# Shaping a minibinder for an ADP-ribosyl hydrolase

How can a small helical protein cover greasy side chains while satisfying the acids and exposed backbone beside them? That is the problem posed by this site on ADP-ribosyl-(dinitrogen reductase) hydrolase from Acinetobacter. All structures and binding changes described here are computational predictions, not observations.

Target sequence: MTCDEPDLEFHFSTQILQKLDEKHGVTIEEVYEAFDNSDGRTLIDTREKHKSNPPTEWFISQTRKGRSLKICYVFDPDTNTIFVKTAYEPNQEEVRIFNKYA

Starting binder: MSKEEIYLELMLVLNSIPPKQLRAFKRESGIKSPMGVRFKFLRPARSLKGALQAKEYLREQRKKVKSSEAQSFIKKMLKAFDKVIEEQEKLARQ

Backbone model:
């Protein structure tokens, strides 16, 4: 049963790697830490709901050093791959929304 | 329901589960991360075959896990997958 599942993989496009580095100052390591530290709850990005299948999801978590990050991704269940769309420090409203609805 | 709606409904169920229950299941089943738990169940829900396999996996884990929190997680997920299977069967008829 479990032998048939691919390992969970992360994908960052070239454009996303550039944006994370140049615009947000977020490393791939910080993204991995945020995923690892999350409690497994997400919200659907309703602006993207009808544009994607599967939908864009997001969550807020912390890096190992305590940096708060909002991570937006699409999970492709066919390849067991997380396509990271962006990651940045959330504002207070985004934190409030996540804590209230997630 | 469409496959998209089935997936979204399962996401809502997973989001409704208290983090303590998810973490207990993670720990006692040997999964490395809480997001890993999430994806382990979202992936198979896309097909009838996958949903049946996930239900059987949950039954196997129910025999192994010790805490009431992990048992509660499994109970909720079994109920969720009964619905997923029902909806996937309806799609097979369409």
């Amino acid at each position: 049963m479990t032998c048939d599942e691919p390992d969970l993989e992360f994908h960052f496009s070239t454009q996303i790697l550039q944006k994370l580095d140049e615009k947000h100052g977020v490393t791939i390591e910080e993204v991995y830490e945020a995923f690892d530290n999350s409690d497994g709850r997400t919200l659907i990005d309703t602006r993207e709901k009808h544009k994607s299948n599967p939908p864009t999801e997001w969550f807020i978590s912390q890096t190992r050093k305590g940096r708060s990050l909002k991570i937006c991704y699409v999970f492709d269940p066919d390849t067991n791959t997380i396509f990271v769309k962006t990651a940045y420090e959330p504002n207070q409203e985004e934190v409030r929304i996540f804590n209230k609805y997630a | 329901m469409s496959k998209e709606e089935i997936y979204l409904e399962l996401m809502l169920v997973l989001n409704s589960i208290p983090p303590k229950q998810l973490r207990a299941f993670k720990r006692e089943s040997g999964i490395k991360s809480p997001m890993g738990v999430r994806f382990k169940f979202l992936r198979p829900a896309r097909s009838l075959k996958g949903a049946l396999q996930a239900k059987e996996y949950l039954r196997e884990q129910r025999k192994k896990v010790k805490s009431s929190e992990a048992q509660s997680f499994i109970k909720k997920m079994l109920k969720a997958f009964d619905k997923v299977i029902e909806e996937q069967e309806k799609l097979a008829r369409q």

## 1. Position 39

What does isoleucine in place of Phe39, on the binder's third helix, do? Predicted affinity is lower. The phenylalanine ring lies against the target's Leu8, Phe35, Tyr73, Phe75 and Ile82, whereas the isoleucine candidate cannot be placed reliably. A smaller, branched side chain probably fills this hydrophobic patch less well.

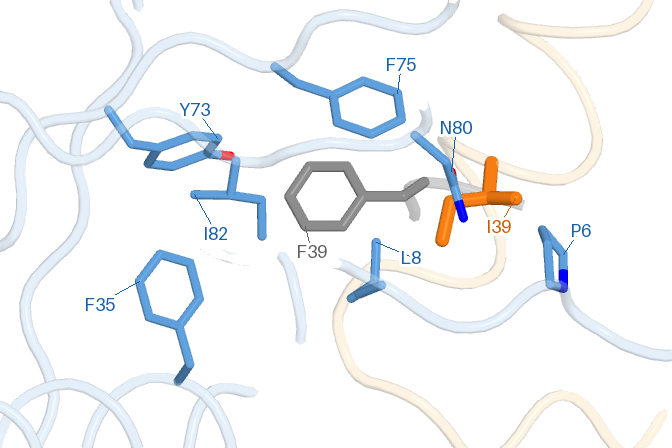
Isoleucine (orange) in place of Phe39 (gray), with target residues including Leu8, Tyr73 and Phe75 in blue. The close-ups each come from a single predicted structure, whose polar contacts are dashed; only those that persist from model to model count as bonds in the text.

## 2. Position 38

And valine in place of Arg38, next door? This is a poorer predicted binder. Arginine forms a salt bridge with the target's Glu57 and hydrogen bonds to its Thr42 and Gly40 backbone. No dependable complex emerges with valine, whose side chain can make none of those bonds.

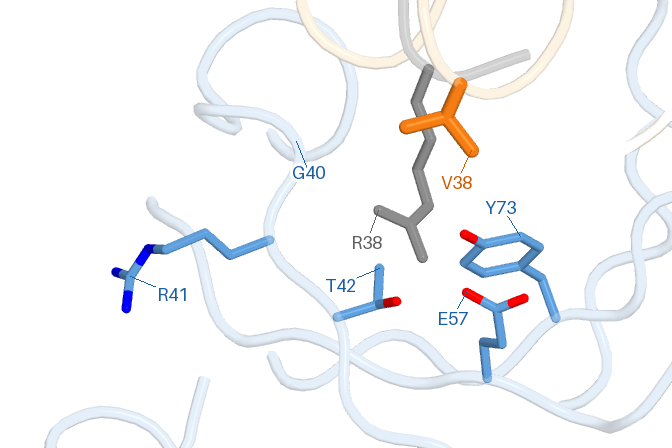
Valine in place of Arg38, with the target's Gly40, Thr42 and Glu57.

## 3. Position 11

Does leucine in place of Met11, on the first helix, matter? Predicted affinity is much higher, and this becomes the best design so far. Both side chains rest on the target's Ile44 and Glu57, so the partners alone do not explain the gain. Perhaps the less flexible leucine seats the helix better. Elsewhere, the binder's Tyr7 reaches target Pro77 and its Asn15 gains a hydrogen bond to target Thr42, although some contacts lapse, including binder Leu8 with target Ile44.

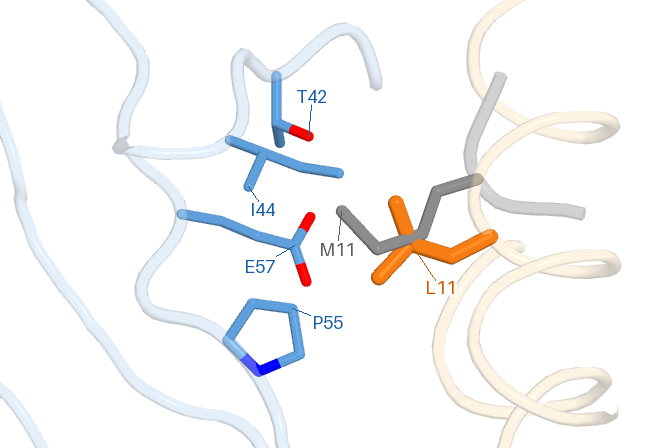
Leucine in place of Met11, with the target's Ile44 and Glu57.

## 4. Position 43

With Leu11 carried forward, what follows from glutamate in place of Arg43? Predicted affinity is far lower. This third-helix arginine lies along the target's Pro6, Pro77 and Asn80 and donates a hydrogen bond to the Pro77 backbone. The glutamate complex is uncertain, but an acid cannot donate that bond and may be repelled by the target's nearby Glu5 and Asp78.

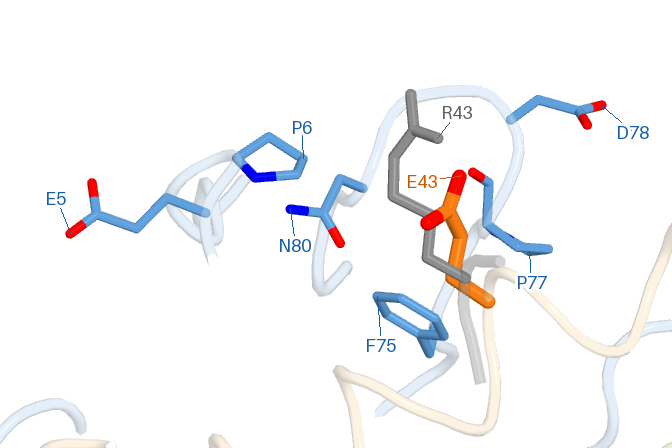
Glutamate in place of Arg43, with the target's Glu5, Pro77, Asp78 and Asn80.

## 5. Position 39

How does leucine in place of Phe39 fare? It gives a much poorer predicted binder. The ring now touches the target's Leu8, Tyr73, Phe75 and Ile82, and with leucine the binder finds no clear seat. Hydrophobicity alone seems insufficient here; a broad, flat ring may suit these aromatic neighbours.

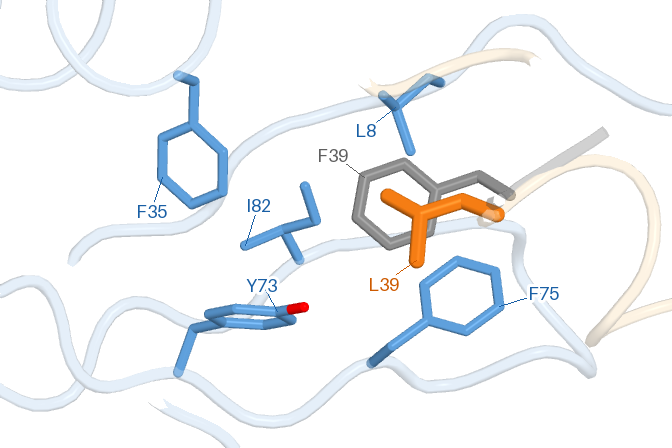
Leucine in place of Phe39, with the target's Tyr73, Phe75 and Ile82.

## 6. Positions 4, 39 and 53

What about tyrosine in place of Glu4, methionine in place of Phe39 and valine in place of Gln53? Together they lower predicted affinity. Methionine keeps the ring's partners, position 4 still meets target Asn53, and position 53 loses a glancing touch with target Met1. The binder's Met35 also slips from target Ser38, Gly40 and Thr42. Losing the ring is a plausible cause, but the substitutions cannot be judged separately.

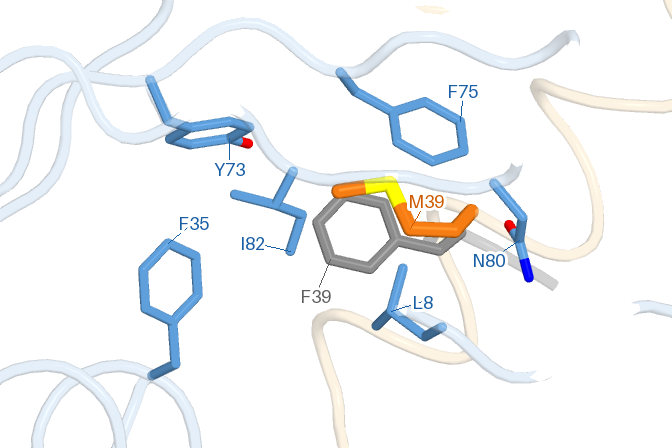
Methionine in place of Phe39, with the target's Leu8, Tyr73, Phe75 and Ile82.

## 7. Position 46

Does lysine in place of Arg46, further along the third helix, change anything? Yes, predicted affinity is lower. Both residues lean on the target's Pro77, but only arginine forms a salt bridge with its Asp78. The charge is the same, so arginine's reach and forked tip probably make the difference.

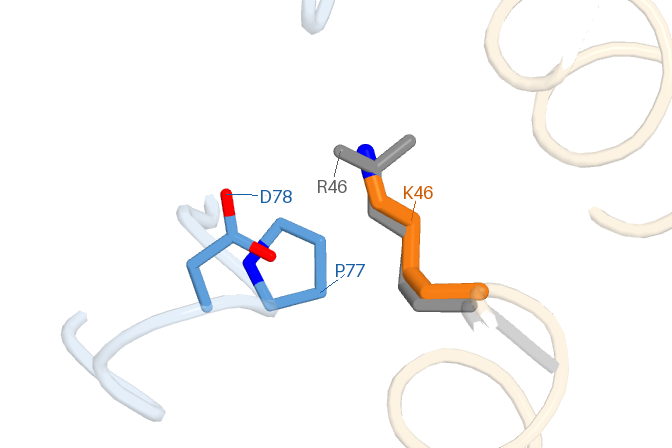
Lysine in place of Arg46, with the target's Pro77 and Asp78.

## 8. Positions 12, 33 and 43

What comes of lysine in place of Leu12, arginine in place of Ser33 and methionine in place of Arg43? The candidate is a far poorer predicted binder. Leu12 only grazes target Ile44, and Ser33 only grazes target Phe35 and Asp36. Suspicion therefore falls on losing Arg43 and its hydrogen bond, though simultaneous substitutions and an unresolved complex leave the cause open.

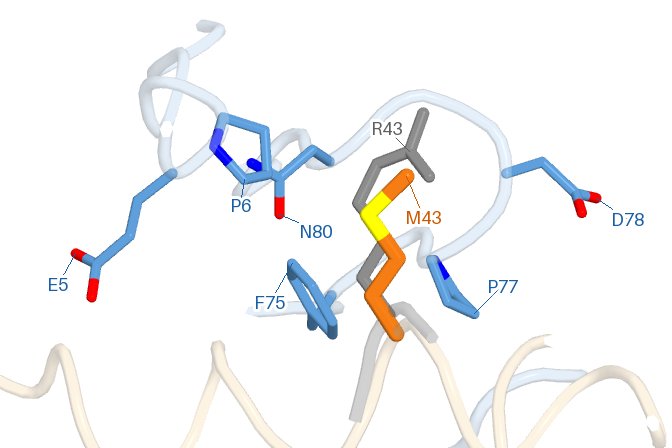
Methionine in place of Arg43, with the target's Pro6, Pro77 and Asn80.

## 9. Position 46

And isoleucine in place of Arg46? Predicted affinity is much lower. Isoleucine might in principle lie against the target's Pro77, but it offers Asp78 no charge, and the binder's position becomes uncertain. Set beside lysine, this suggests that both charge and length count.

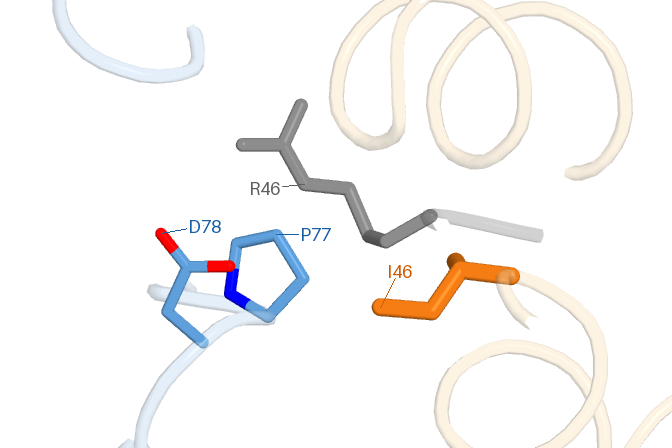
Isoleucine in place of Arg46, with the target's Pro77 and Asp78.

## 10. Position 11

What does phenylalanine in place of Leu11 bring? It makes a much poorer predicted binder. The ring keeps the target's Ile44 and Glu57 and adds its Thr42 and Leu43, while binder Tyr7 gains a hydrogen bond to Glu57. However, Tyr7 leaves target Pro54, and binder Asn15 loses a hydrogen bond to Thr42. A bulky residue can touch more surface while, it seems, displacing its neighbours.

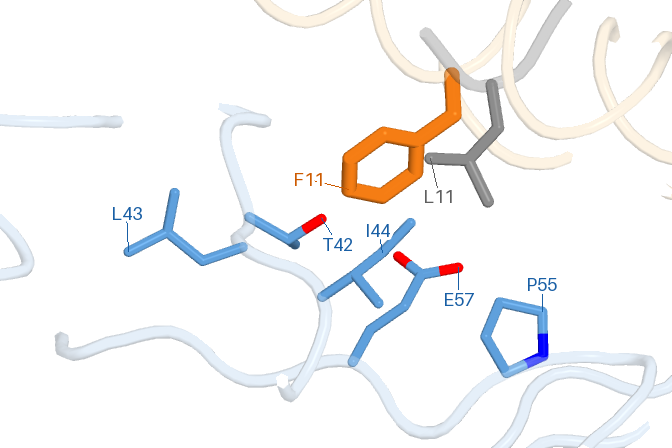
Phenylalanine in place of Leu11, with the target's Thr42, Leu43, Ile44 and Glu57.

## 11. Position 22

How about alanine in place of Leu22, on the second helix? Predicted affinity is far lower. Leucine merely brushes the target's Asp39 and Gly40, and alanine makes no lasting contact, which hardly explains so large an effect. Since binder Met35 and Arg38 also lose some packing against the target, Leu22 may brace them from within the binder.

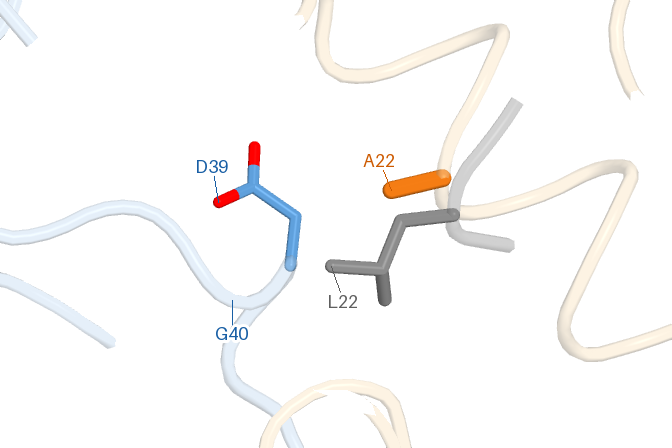
Alanine in place of Leu22, with the target's Asp39 and Gly40.

## 12. Position 38

What happens with alanine in place of Arg38? A much poorer predicted binder results. A methyl group cannot reproduce arginine's bonds to the target's Gly40, Thr42 and Glu57, and no trustworthy arrangement is found. As with valine, the missing polar network is the likely reason.

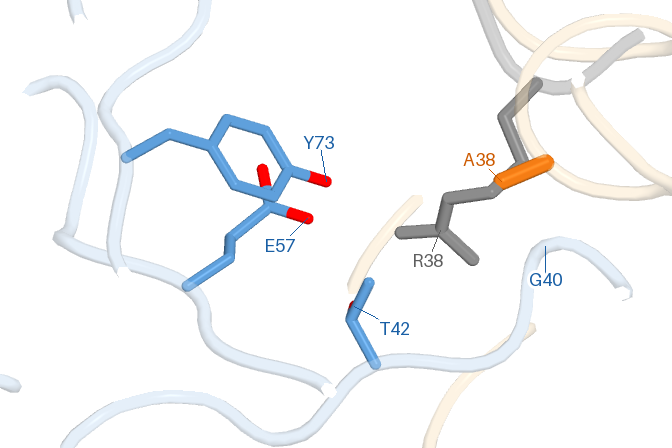
Alanine in place of Arg38, with the target's Gly40, Thr42 and Glu57.

## 13. Positions 7, 11 and 53

Where do alanine in place of Tyr7, alanine in place of Leu11 and isoleucine in place of Gln53 lead? They lead to far lower predicted affinity. Tyr7 covers target Pro54 and Pro77, Leu11 covers target Ile44 and Glu57, and Gln53 scarcely reaches target Met1. The new complex is poorly defined. Trimming the first helix probably removes useful packing, but no single substitution can be blamed.

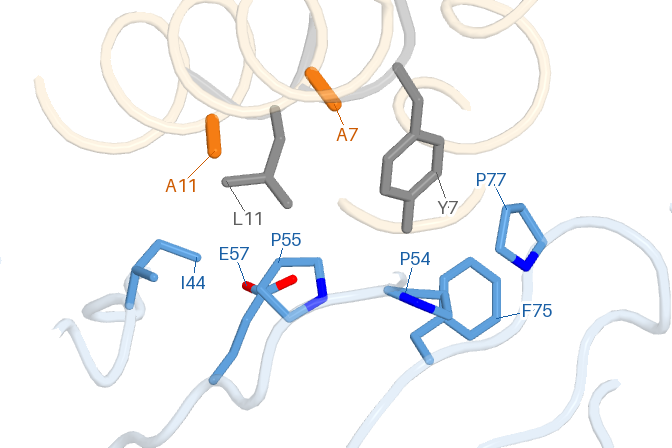
Alanines in place of Tyr7 and Leu11, with the target's Ile44, Pro54, Glu57 and Pro77.

## 14. Position 36

What is the effect of methionine in place of Gly36? This is a much better predicted binder and becomes the best design so far. Glycine has no stable contact with the target, whereas methionine reaches the target's Leu8, beside binder Phe39. Added hydrophobic contact may help, as may replacing a flexible glycine within the third helix.

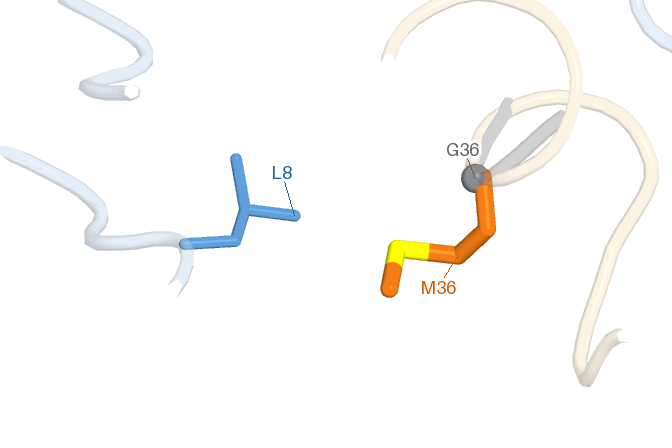
Methionine in place of Gly36, with the target's Leu8.

## 15. Positions 23, 34 and 44

Keeping Met36, what do isoleucine in place of Arg23 and alanines in place of Pro34 and Pro44 do? Predicted affinity is higher, and all three are carried forward. Ile23 settles against target Asp39, which arginine only skims. Ala34 keeps proline's contact with Asp39, and position 44 still has no regular partner. Binder Arg43 gains a hydrogen bond to target Asn80, while Met36 and Leu42 part from target Leu8 and Phe75, respectively. Removing prolines may regularize the third helix, though no substitution is tested alone.

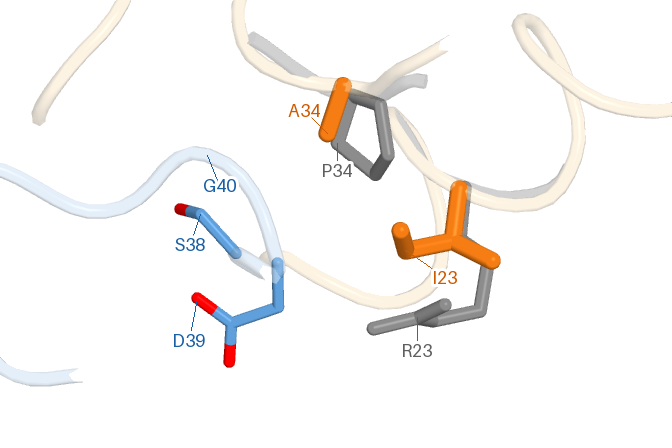
Alanine in place of Pro34 and isoleucine in place of Arg23, with the target's Ser38, Asp39 and Gly40.

## 16. Positions 15, 22 and 35

How do glutamate in place of Asn15, tyrosine in place of Leu22 and histidine in place of Met35 fare? The candidate is a poorer predicted binder. Glu15 loses asparagine's bond to the target's Thr42 backbone and brings negative charge near its Glu57. His35 forms hydrogen bonds to target Ser38 and Tyr73 but leaves Gly40 and Thr42, and binder Tyr22 stays at the margin. Charge repulsion may outweigh the new bonds, but the contributions are entangled.

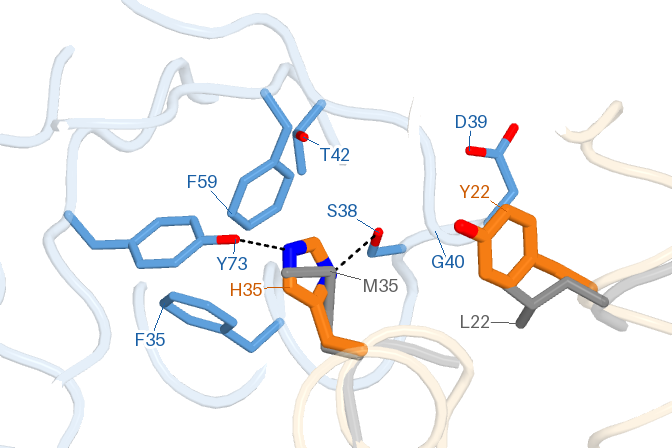
Histidine in place of Met35 and tyrosine in place of Leu22, with the target's Ser38, Asp39 and Tyr73.

## What this target wants

The best design overall is candidate 15, a far better predicted binder than the start. It carries Leu11, Ile23, Ala34, Met36 and Ala44.

Final sequence: MSKEEIYLELLLVLNSIPPKQLIAFKRESGIKSAMMVRFKFLRAARSLKGALQAKEYLREQRKKVKSSEAQSFIKKMLKAFDKVIEEQEKLARQ

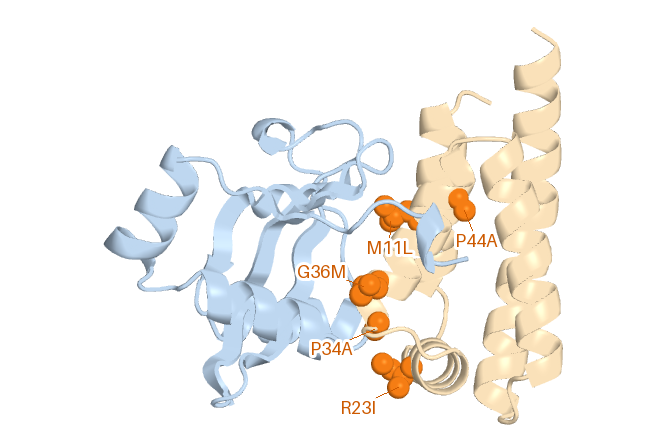
The final complex, with the target pale blue, the binder pale orange and side chains that differ from the start as orange spheres.

The predictions favor a third helix with a hydrophobic centre: Phe39 against the target's Leu8, Tyr73, Phe75 and Ile82, and Met35 against its Phe35 and Phe59. Around this they favor arginines, at binder position 38 for target Gly40, Thr42 and Glu57, at 43 for target Glu5 and Asn80, and at 46 for target Asp78. On the first helix they favor leucine at 11, flanked by Tyr7 on the target's prolines and Asn15 bonded to its Thr42.

Residues with little direct contact also count: the predictions prefer leucine to alanine at 22, methionine to glycine at 36, and Ile23, Ala34 and Ala44 as a group. They disfavor aliphatic replacements for the ring at 39, a bulky ring at 11, losing any of the three arginines and, probably, adding acids near the target's own.